# Side-chain changes in a minibinder against a GNAT acetyltransferase

The target is a GNAT acetyltransferase domain-containing protein from Pseudomonadota. Its binding site combines helices, strands and loops, and presents both charged and nonpolar side chains to an 82-residue minibinder. All structures and binding effects described here, however reasonable they appear, are computed rather than measured.

Target sequence: MPELIKPADNRAALNPAFGLRPLCLDEDVATIQPWYQMDYAHFWNMQNMSIEATIDFYRDAATHGLQAYLGYYDDSPAFVLECYDPRRDLLGDCYPVQPGDIGMHFFVGPSQRPIRHYTRDVLRTVMAFLFDALAAQRVVVEPDLRNERVHRLNRLVGFVDAGTMALPGKTARLAFCSPHDFAQSLEEQAP

Starting binder: SEEELIEEARDRVLFNLKRYLSADEGLRAEPKTDEDGNPYFRVYGLFKKDKDRLAFINIDIIRDPDDPIARLRLVSEESIPL

The predicted pose of the binder on its target:
């Protein structure tokens, strides 16, 4: 059984129920691919992929600078984190990439019941992992301009908007978050 | 070799597009030279965007001699009704 990484071990403000590990293609895609097919998942842009196509995507991902992780809430699969190298992505021509930039996508799976601050706590866990375990100097995101919910959530954890751009299939809003911005966001918000 | 570089260019663009567009139509990759004499690759293809539309997309792969990682540049994306 793979051991979970627990970002909350290093930061008291995080929800200790969350952890993550590298995605396992043989076991995890059957769990997460149905999440991508749900109506709320349209901005994730994987609704055109079968289970087999999803496996192929993540298998190819490592050779293209993208690493995927499966996140857990206690013992239940809860989210997917994708970390990518902006220099290898189309994004990398849209802004001056800096050393230590890590691109990020996150997807929150369905939960069986409402949990207070659930998606915020996922994103806090993700950000701590990126800064503490992966040593990111700056996290870069490019969500679809129309995804208002994720823009609000990103601002809560310290992302600063940096303009818009055209990417395949979307107009994206570029945003950055430094370790300082993230730490400040944790100090400014109620538990 | 040039053949290996062409295939690498094609595969890199294909990975960047898989999430957004179907790759059923296939991609072409051609070596090119810019106005200043610098080599690059043009990768292009016609994809089925959804049941009612196609997309023609051009992505250049631009190598700066000082950068070990070539850049991907979206040159154009044009949607065409079926």
């Amino acid at each position: 059984m793979p051991e979970l990484i627990k970002p909350a071990d290093n930061r008291a403000a995080l929800n200790p129920a969350f952890g993550l590990r590298p995605l396992c293609l043989d076991e995890d895609v059957a769990t997460i691919q149905p999440w991508y097919q749900m109506d709320y998942a349209h901005f994730w842009n994987m609704q055109n992929m079968s289970i087999e196509a999803t496996i192929d995507f993540y298998r190819d991902a490592a050779t293209h600078g993208l690493q995927a992780y499966l996140g857990y809430y206690d013992d239940s699969p809860a989210f997917v984190l994708e970390c990518y190298d902006p220099r290898r992505d189309l994004l990398g021509d849209c802004y001056p990439v800096q050393p230590g930039d890590i691109g990020m996508h996150f997807f929150v799976g369905p939960s069986q019941r409402p949990i207070r601050h659930y998606t915020r706590d996922v994103l806090r866990t993700v950000m701590a992992f990126l800064f503490d375990a992966l040593a990111a100097q700056r996290v870069v995101v490019e969500p679809d301009l129309r995804n208002e919910r994720v823009h609000r959530l990103n601002r809560l954890v310290g992302f600063v908007d940096a303009g818009t751009m055209a990417l395949p299939g979307k107009t994206a809003r570029l945003a950055f978050c430094s370790p300082h911005d993230f730490a400040q966001s944790l100090e400014e918000q109620a538990p | 070799s040039e053949e290996e570089l062409i295939e690498e260019a094609r595969d890199r663009v294909l990975f960047n597009l898989k999430r957004y567009l179907s790759a059923d139509e296939g991609l072409r990759a051609e070596p090119k030279t810019d106005e200043d004499g610098n080599p690059y690759f043009r990768v292009y293809g016609l994809f089925k965007k959804d049941k009612d539309r196609l997309a023609f997309i051009n992505i250049d792969i631009i190598r700066d001699p000082d950068d070990p990682i070539a850049r991907l540049r979206l040159v154009s994306e044009e949607s065409i009704p079926l």

Initially, the binder's first helix lies against target residues including Phe57, Asp60 and Arg88, while its fourth strand reaches target Asp93 and the segment around Pro168. Mutations always refer to the binder. Each variant is made from, and compared with, the working design, meaning the best so far.

## R71S

With R71S, the binder is predicted to bind much more weakly. Arg71, on the fourth strand, forms a salt bridge with target Asp93, whereas serine makes no stable contact. Although binder Arg19 gains packing against target Trp44, the short, neutral serine apparently cannot replace the charge pair.

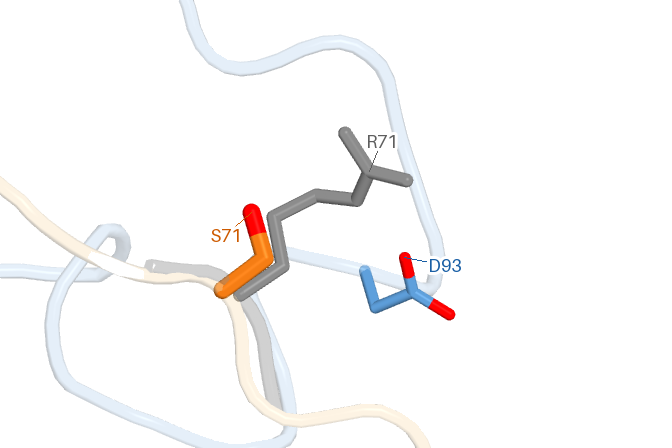
R71S beside target Asp93, with the old side chain in gray, the new one in orange and target residues in blue. In every panel, a dashed line is a polar contact in that particular model; the text follows the consensus of the predictions, so the two can differ.

## L17F

The L17F variant ranks far worse. Leu17, in the first helix, rests against target Pro168; phenylalanine keeps that contact and also reaches target Leu90. The contacts alone do not explain the loss, though the ring may fit this space poorly.

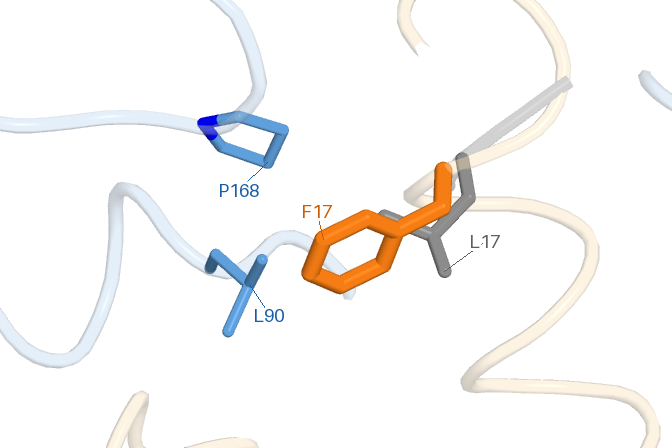
L17F with target Leu90 and Pro168.

## L17V, L72K, L74F and E77I

Combining L17V, L72K, L74F and E77I gives a much poorer predicted binder, with no reliable placement on the target. The original leucines cover target Leu90, Leu167 and Pro168, and binder Glu77 hydrogen-bonds to the backbone of target Gly169. Isoleucine's side chain cannot make that bond, and lysine brings charge to a nonpolar contact, but no single cause can be identified.

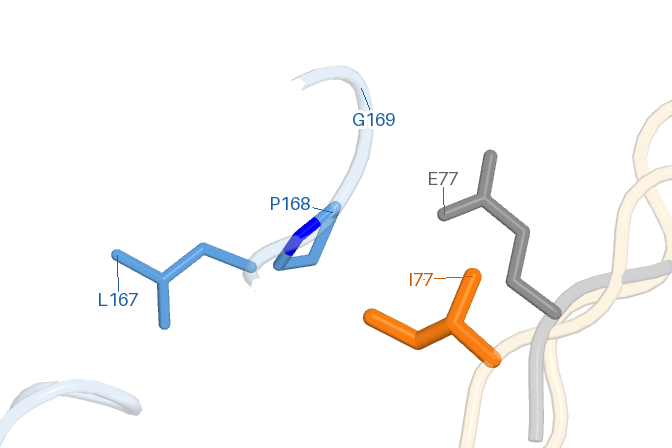
E77I, overlaid on the earlier design's pose, near target Leu167, Pro168 and Gly169.

## L74F

On its own, L74F is predicted to bind more tightly. Leu74, on the fourth strand, contacts target Leu167 and Pro168, and phenylalanine extends the contact to Ala166. Broader coverage of this nonpolar patch probably outweighs the lost packing between binder Tyr20 and target Asn45. The mutation enters the working design, and is evidently not enough by itself to explain the preceding result.

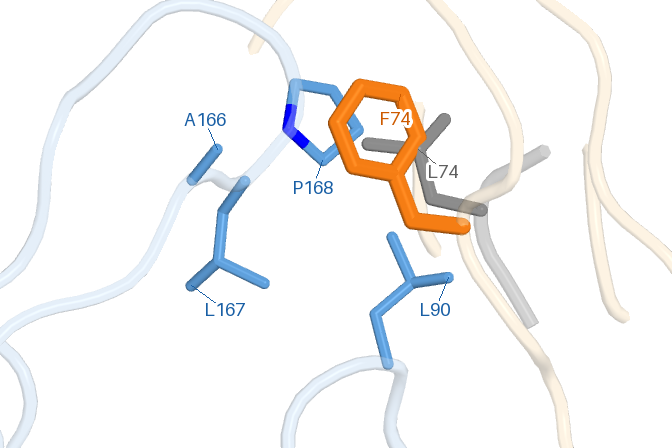
L74F among target Leu90, Ala166, Leu167 and Pro168.

## S22V, L72Q, F74L and E77K

The variant carrying S22V, L72Q, F74L and E77K ranks far worse and cannot be positioned with confidence. It gives up the favorable ring at position 74, makes the residue facing target Leu90 polar, and reverses the charge of the partner of target Gly169. Any of these could contribute; binder Ser22, in a loop, only grazes target Asn48 to begin with.

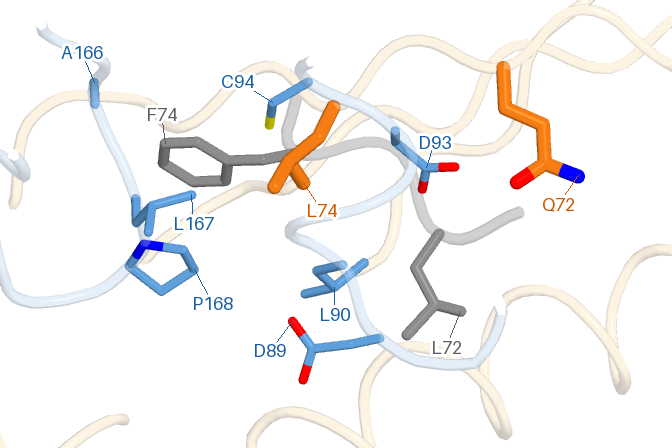
F74L and L72Q near target Leu90, Asp93 and Ala166 to Pro168.

## N16L, L46R, F56I and D67Q

Together, N16L, L46R, F56I and D67Q yield a better predicted binder. In the first helix, Asn16 contacts target Leu90 and hydrogen-bonds to the backbone there and at Arg88; leucine instead packs against target Asp89. Positions 46 and 56 have no lasting target contact before or after, and the new Gln67 brushes target Arg87.

Elsewhere, binder Glu8 gains a salt bridge with target Arg88, and binder Lys48 a hydrogen bond to the backbone of target Asn45. These may offset binder Arg12 lying near the like charge of Arg88, and some lost contacts, including that of binder Leu72 with target Leu90. All four mutations join the working design, although none can be credited individually.

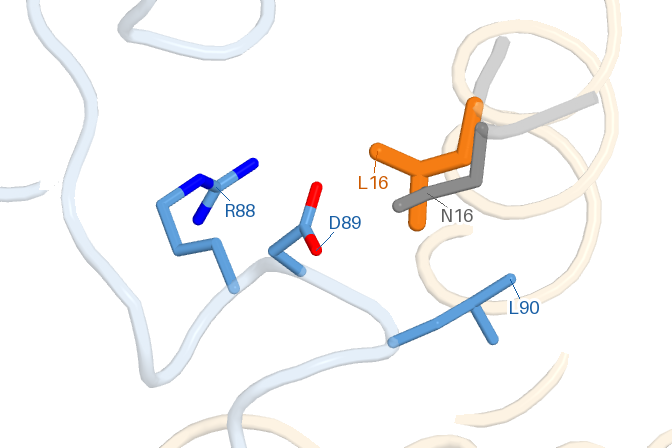
N16L beside target Arg88, Asp89 and Leu90.

## F15V, K18H, R71I and F74M

Introducing F15V, K18H, R71I and F74M makes predicted binding much weaker. The binder shifts, and valine leaves the target patch around Phe57, Ala61 and Leu66 that Phe15 covers. His18 and Ile71 still touch the target, but the salt bridges to its Asp60 and Asp93 are gone from these positions. Met74 retains the ring's partners, so the other losses seem likelier causes.

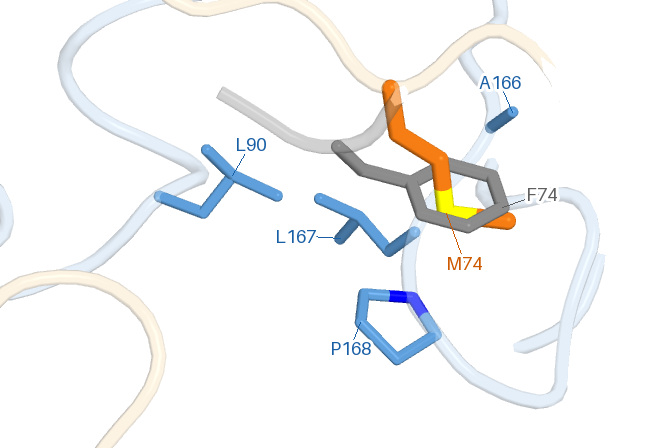
F74M with target Leu90, Ala166, Leu167 and Pro168.

## E8S, Y20E, K49E and R73Y

With E8S, Y20E, K49E and R73Y, the design ranks far worse, and no dependable binding arrangement emerges. The mutations remove the residues that pair with target Arg88 and Asp93, replace a ring lying on target Pro168 and Gly169 with an acid, and reverse the charge beside target Gln47. Their separate effects are unresolved.

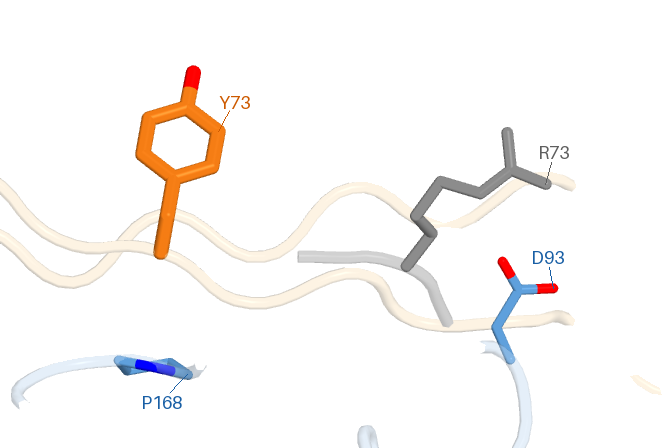
R73Y, superposed on the earlier design's pose, with target Asp93 and Pro168.

## E8D, D11S, D36N and K49D

The set E8D, D11S, D36N and K49D ranks about the same and is not retained. The shorter Asp8 loses the salt bridge to target Arg88, and Asp49 loses the lysine's hydrogen bond and packing with target Gln47. Binder Ser11 gains a hydrogen bond to target His64, while position 36 stays out of contact. Either the lost interactions matter little or the gain balances them.

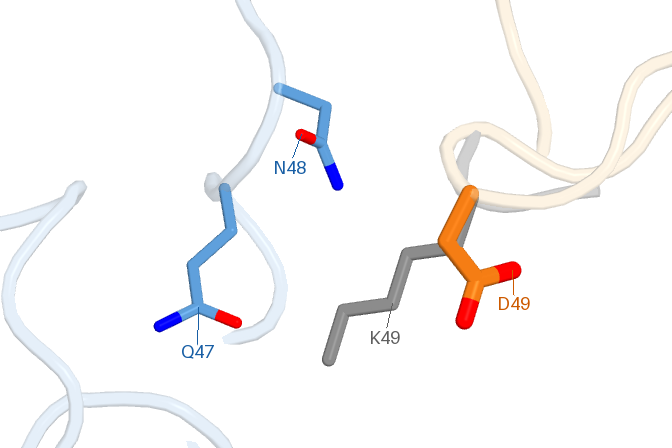
K49D near target Gln47 and Asn48.

## L17I, Y20R, K49F and R73L

Applying L17I, Y20R, K49F and R73L produces a far poorer predicted binder in a shifted pose. Binder positions 17 and 20 leave target Pro168 for Asn45 and Asp60, respectively, and Phe49 moves onto Pro168 and Gly169. Leu73 loses contact with target Asp93, and binder Phe15 comes off target Phe57. The new contacts apparently do not repay these losses.

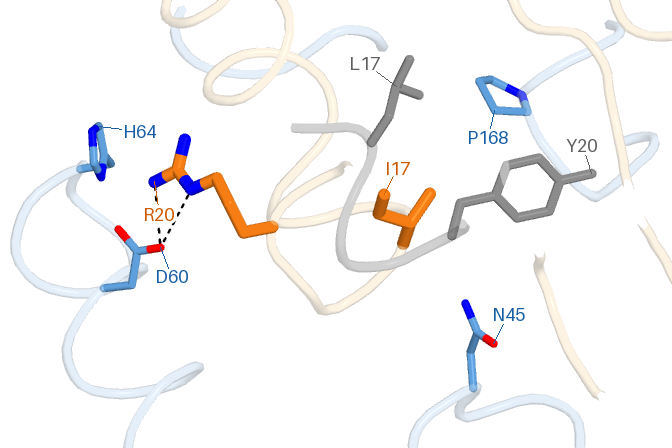
Y20R and L17I with target Asn45, Asp60, His64 and Pro168, the old binder overlaid on the new pose.

## K49S

K49S leaves predicted binding essentially unchanged and is not adopted. Serine gives up the lysine's contacts with target Gln47 and only skims Asn48, while binder Gln67 settles against target Arg87. The Gln47 hydrogen bond from this binder loop thus seems dispensable.

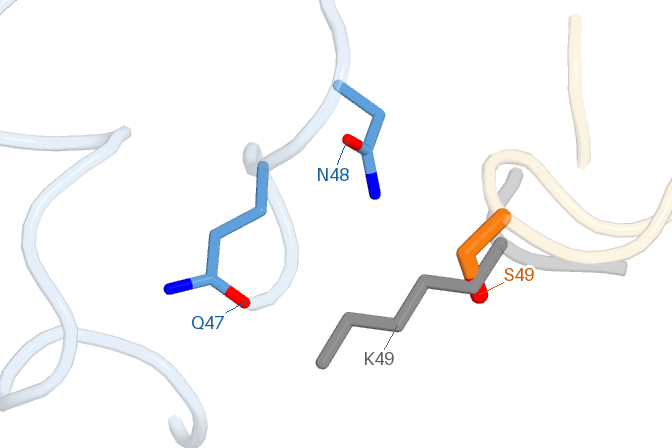
K49S beside target Gln47 and Asn48.

## F15Y, L17K, I69R and R73M

The combination of F15Y, L17K, I69R and R73M is predicted to bind far more weakly. The binder moves: Tyr15 lies on target Asp89, away from the phenylalanine's patch, and Lys17 trades target Pro168 for a salt bridge with Asp60. Arg69 exchanges packing on target Arg88 for a hydrogen bond to the Arg87 backbone, and Met73 no longer holds target Asp93. Making nonpolar contacts more polar may disfavor the original pose, but the mutations are not separated here.

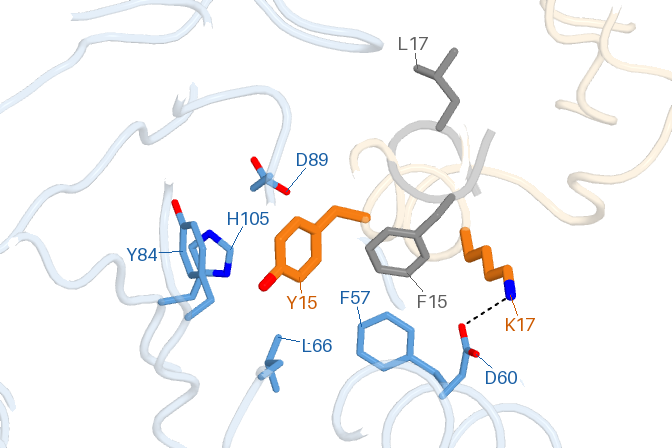
F15Y and L17K near target Phe57, Asp60, Leu66 and Asp89, with the old binder superposed on the new pose.

## R19Y, R73T, F74W and E77F

Taken together, R19Y, R73T, F74W and E77F rank far worse and leave the binder's position uncertain. Arg19, in the first helix, packs against target Asn45, Met46 and Phe57 and pairs with Glu82. Tyrosine cannot supply its charge, nor can threonine supply that of Arg73. The bulkier rings at binder positions 74 and 77 may also suit the target's Pro168 region poorly.

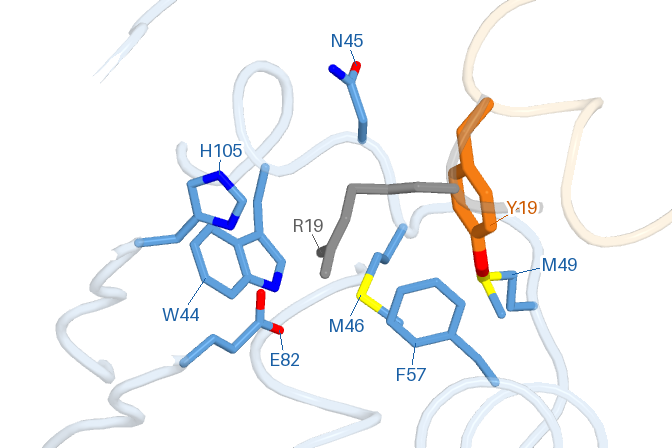
R19Y among target residues including Asn45, Met46, Phe57 and Glu82.

## K49R

K49R ranks level with the working design, which stays as it is. Arginine preserves the charge but only lightly touches target Gln47 and Asn48. As with serine and aspartate, losing the lysine's hydrogen bond has no evident cost.

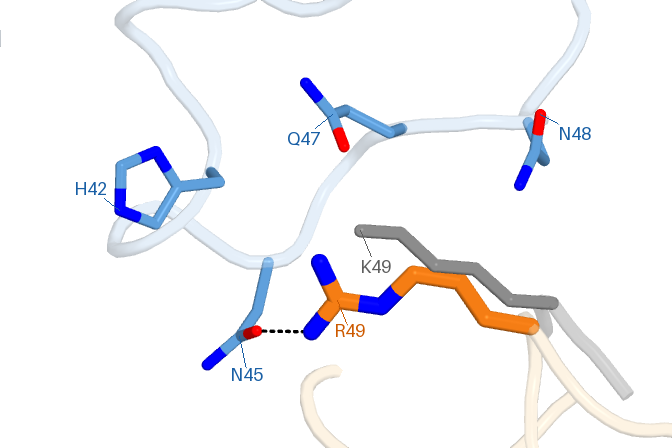
K49R near target His42, Asn45, Gln47 and Asn48.

## I57L, I62V, R71Q and L72F

The variant with I57L, I62V, R71Q and L72F is a poorer predicted binder. Leu57 and Phe72 turn glancing contacts into packing on target Pro168 and Leu90, respectively, and Val62 remains marginal. Gln71 contacts target Arg87 and hydrogen-bonds to the Gly92 backbone, but forfeits the Asp93 salt bridge. In light of R71S, the missing charge is a plausible cause.

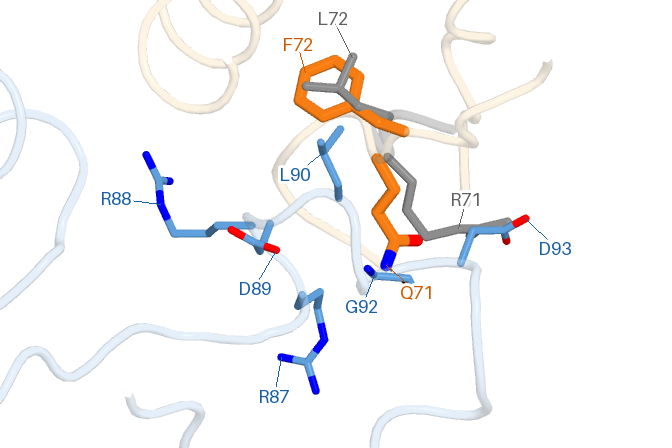
L72F and R71Q with target Arg87, Leu90, Gly92 and Asp93.

## R73N

R73N is predicted to bind more weakly. Like the fourth-strand arginine it replaces, asparagine packs against target Asp93, but it forms no salt bridge. Binder Tyr20 also loses target Gly169, and new hydrogen bonds from binder Lys49 to target His42 and Asn45 do not compensate. Contact with Asp93 seems insufficient without the positive charge.

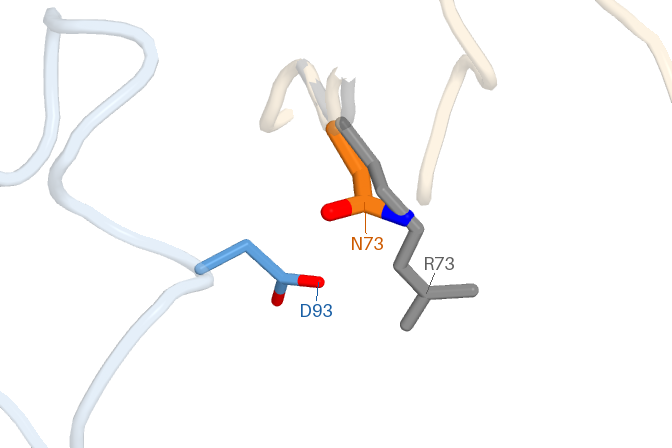
R73N beside target Asp93.

## The resulting design and what the target favors

The best design overall carries L74F together with N16L, L46R, F56I and D67Q. It ranks far better than the starting binder, and its interface is predicted with confidence.

Final binder: SEEELIEEARDRVLFLLKRYLSADEGLRAEPKTDEDGNPYFRVYGRFKKDKDRLAIINIDIIRDPDQPIARLRFVSEESIPL

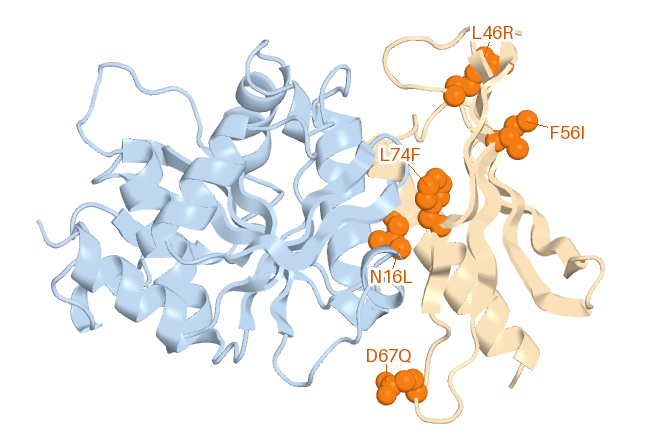
The final complex, with the target in pale blue, the binder in pale orange and side chains that differ from the start as orange spheres.

The predictions favor arginines at binder positions 71 and 73, both paired with target Asp93; every variant lacking either ranks worse. Against the target's nonpolar Ala166–Pro168 segment they favor phenylalanine at position 74, while position 17 does better with leucine than with that ring.

Evidence from combined mutations, which is less direct, supports keeping binder Phe15 on the patch around target Phe57, Lys18 and Arg19 opposite target Asp60 and Glu82, and Tyr20 and Glu77 by target Pro168 and Gly169. Binder position 49, in contrast, tolerates small, acidic or basic polar residues. The predictions argue against neutralizing the partners of Asp93, placing charges on nonpolar contacts, and assuming that extra contacts will repay a disturbed pose.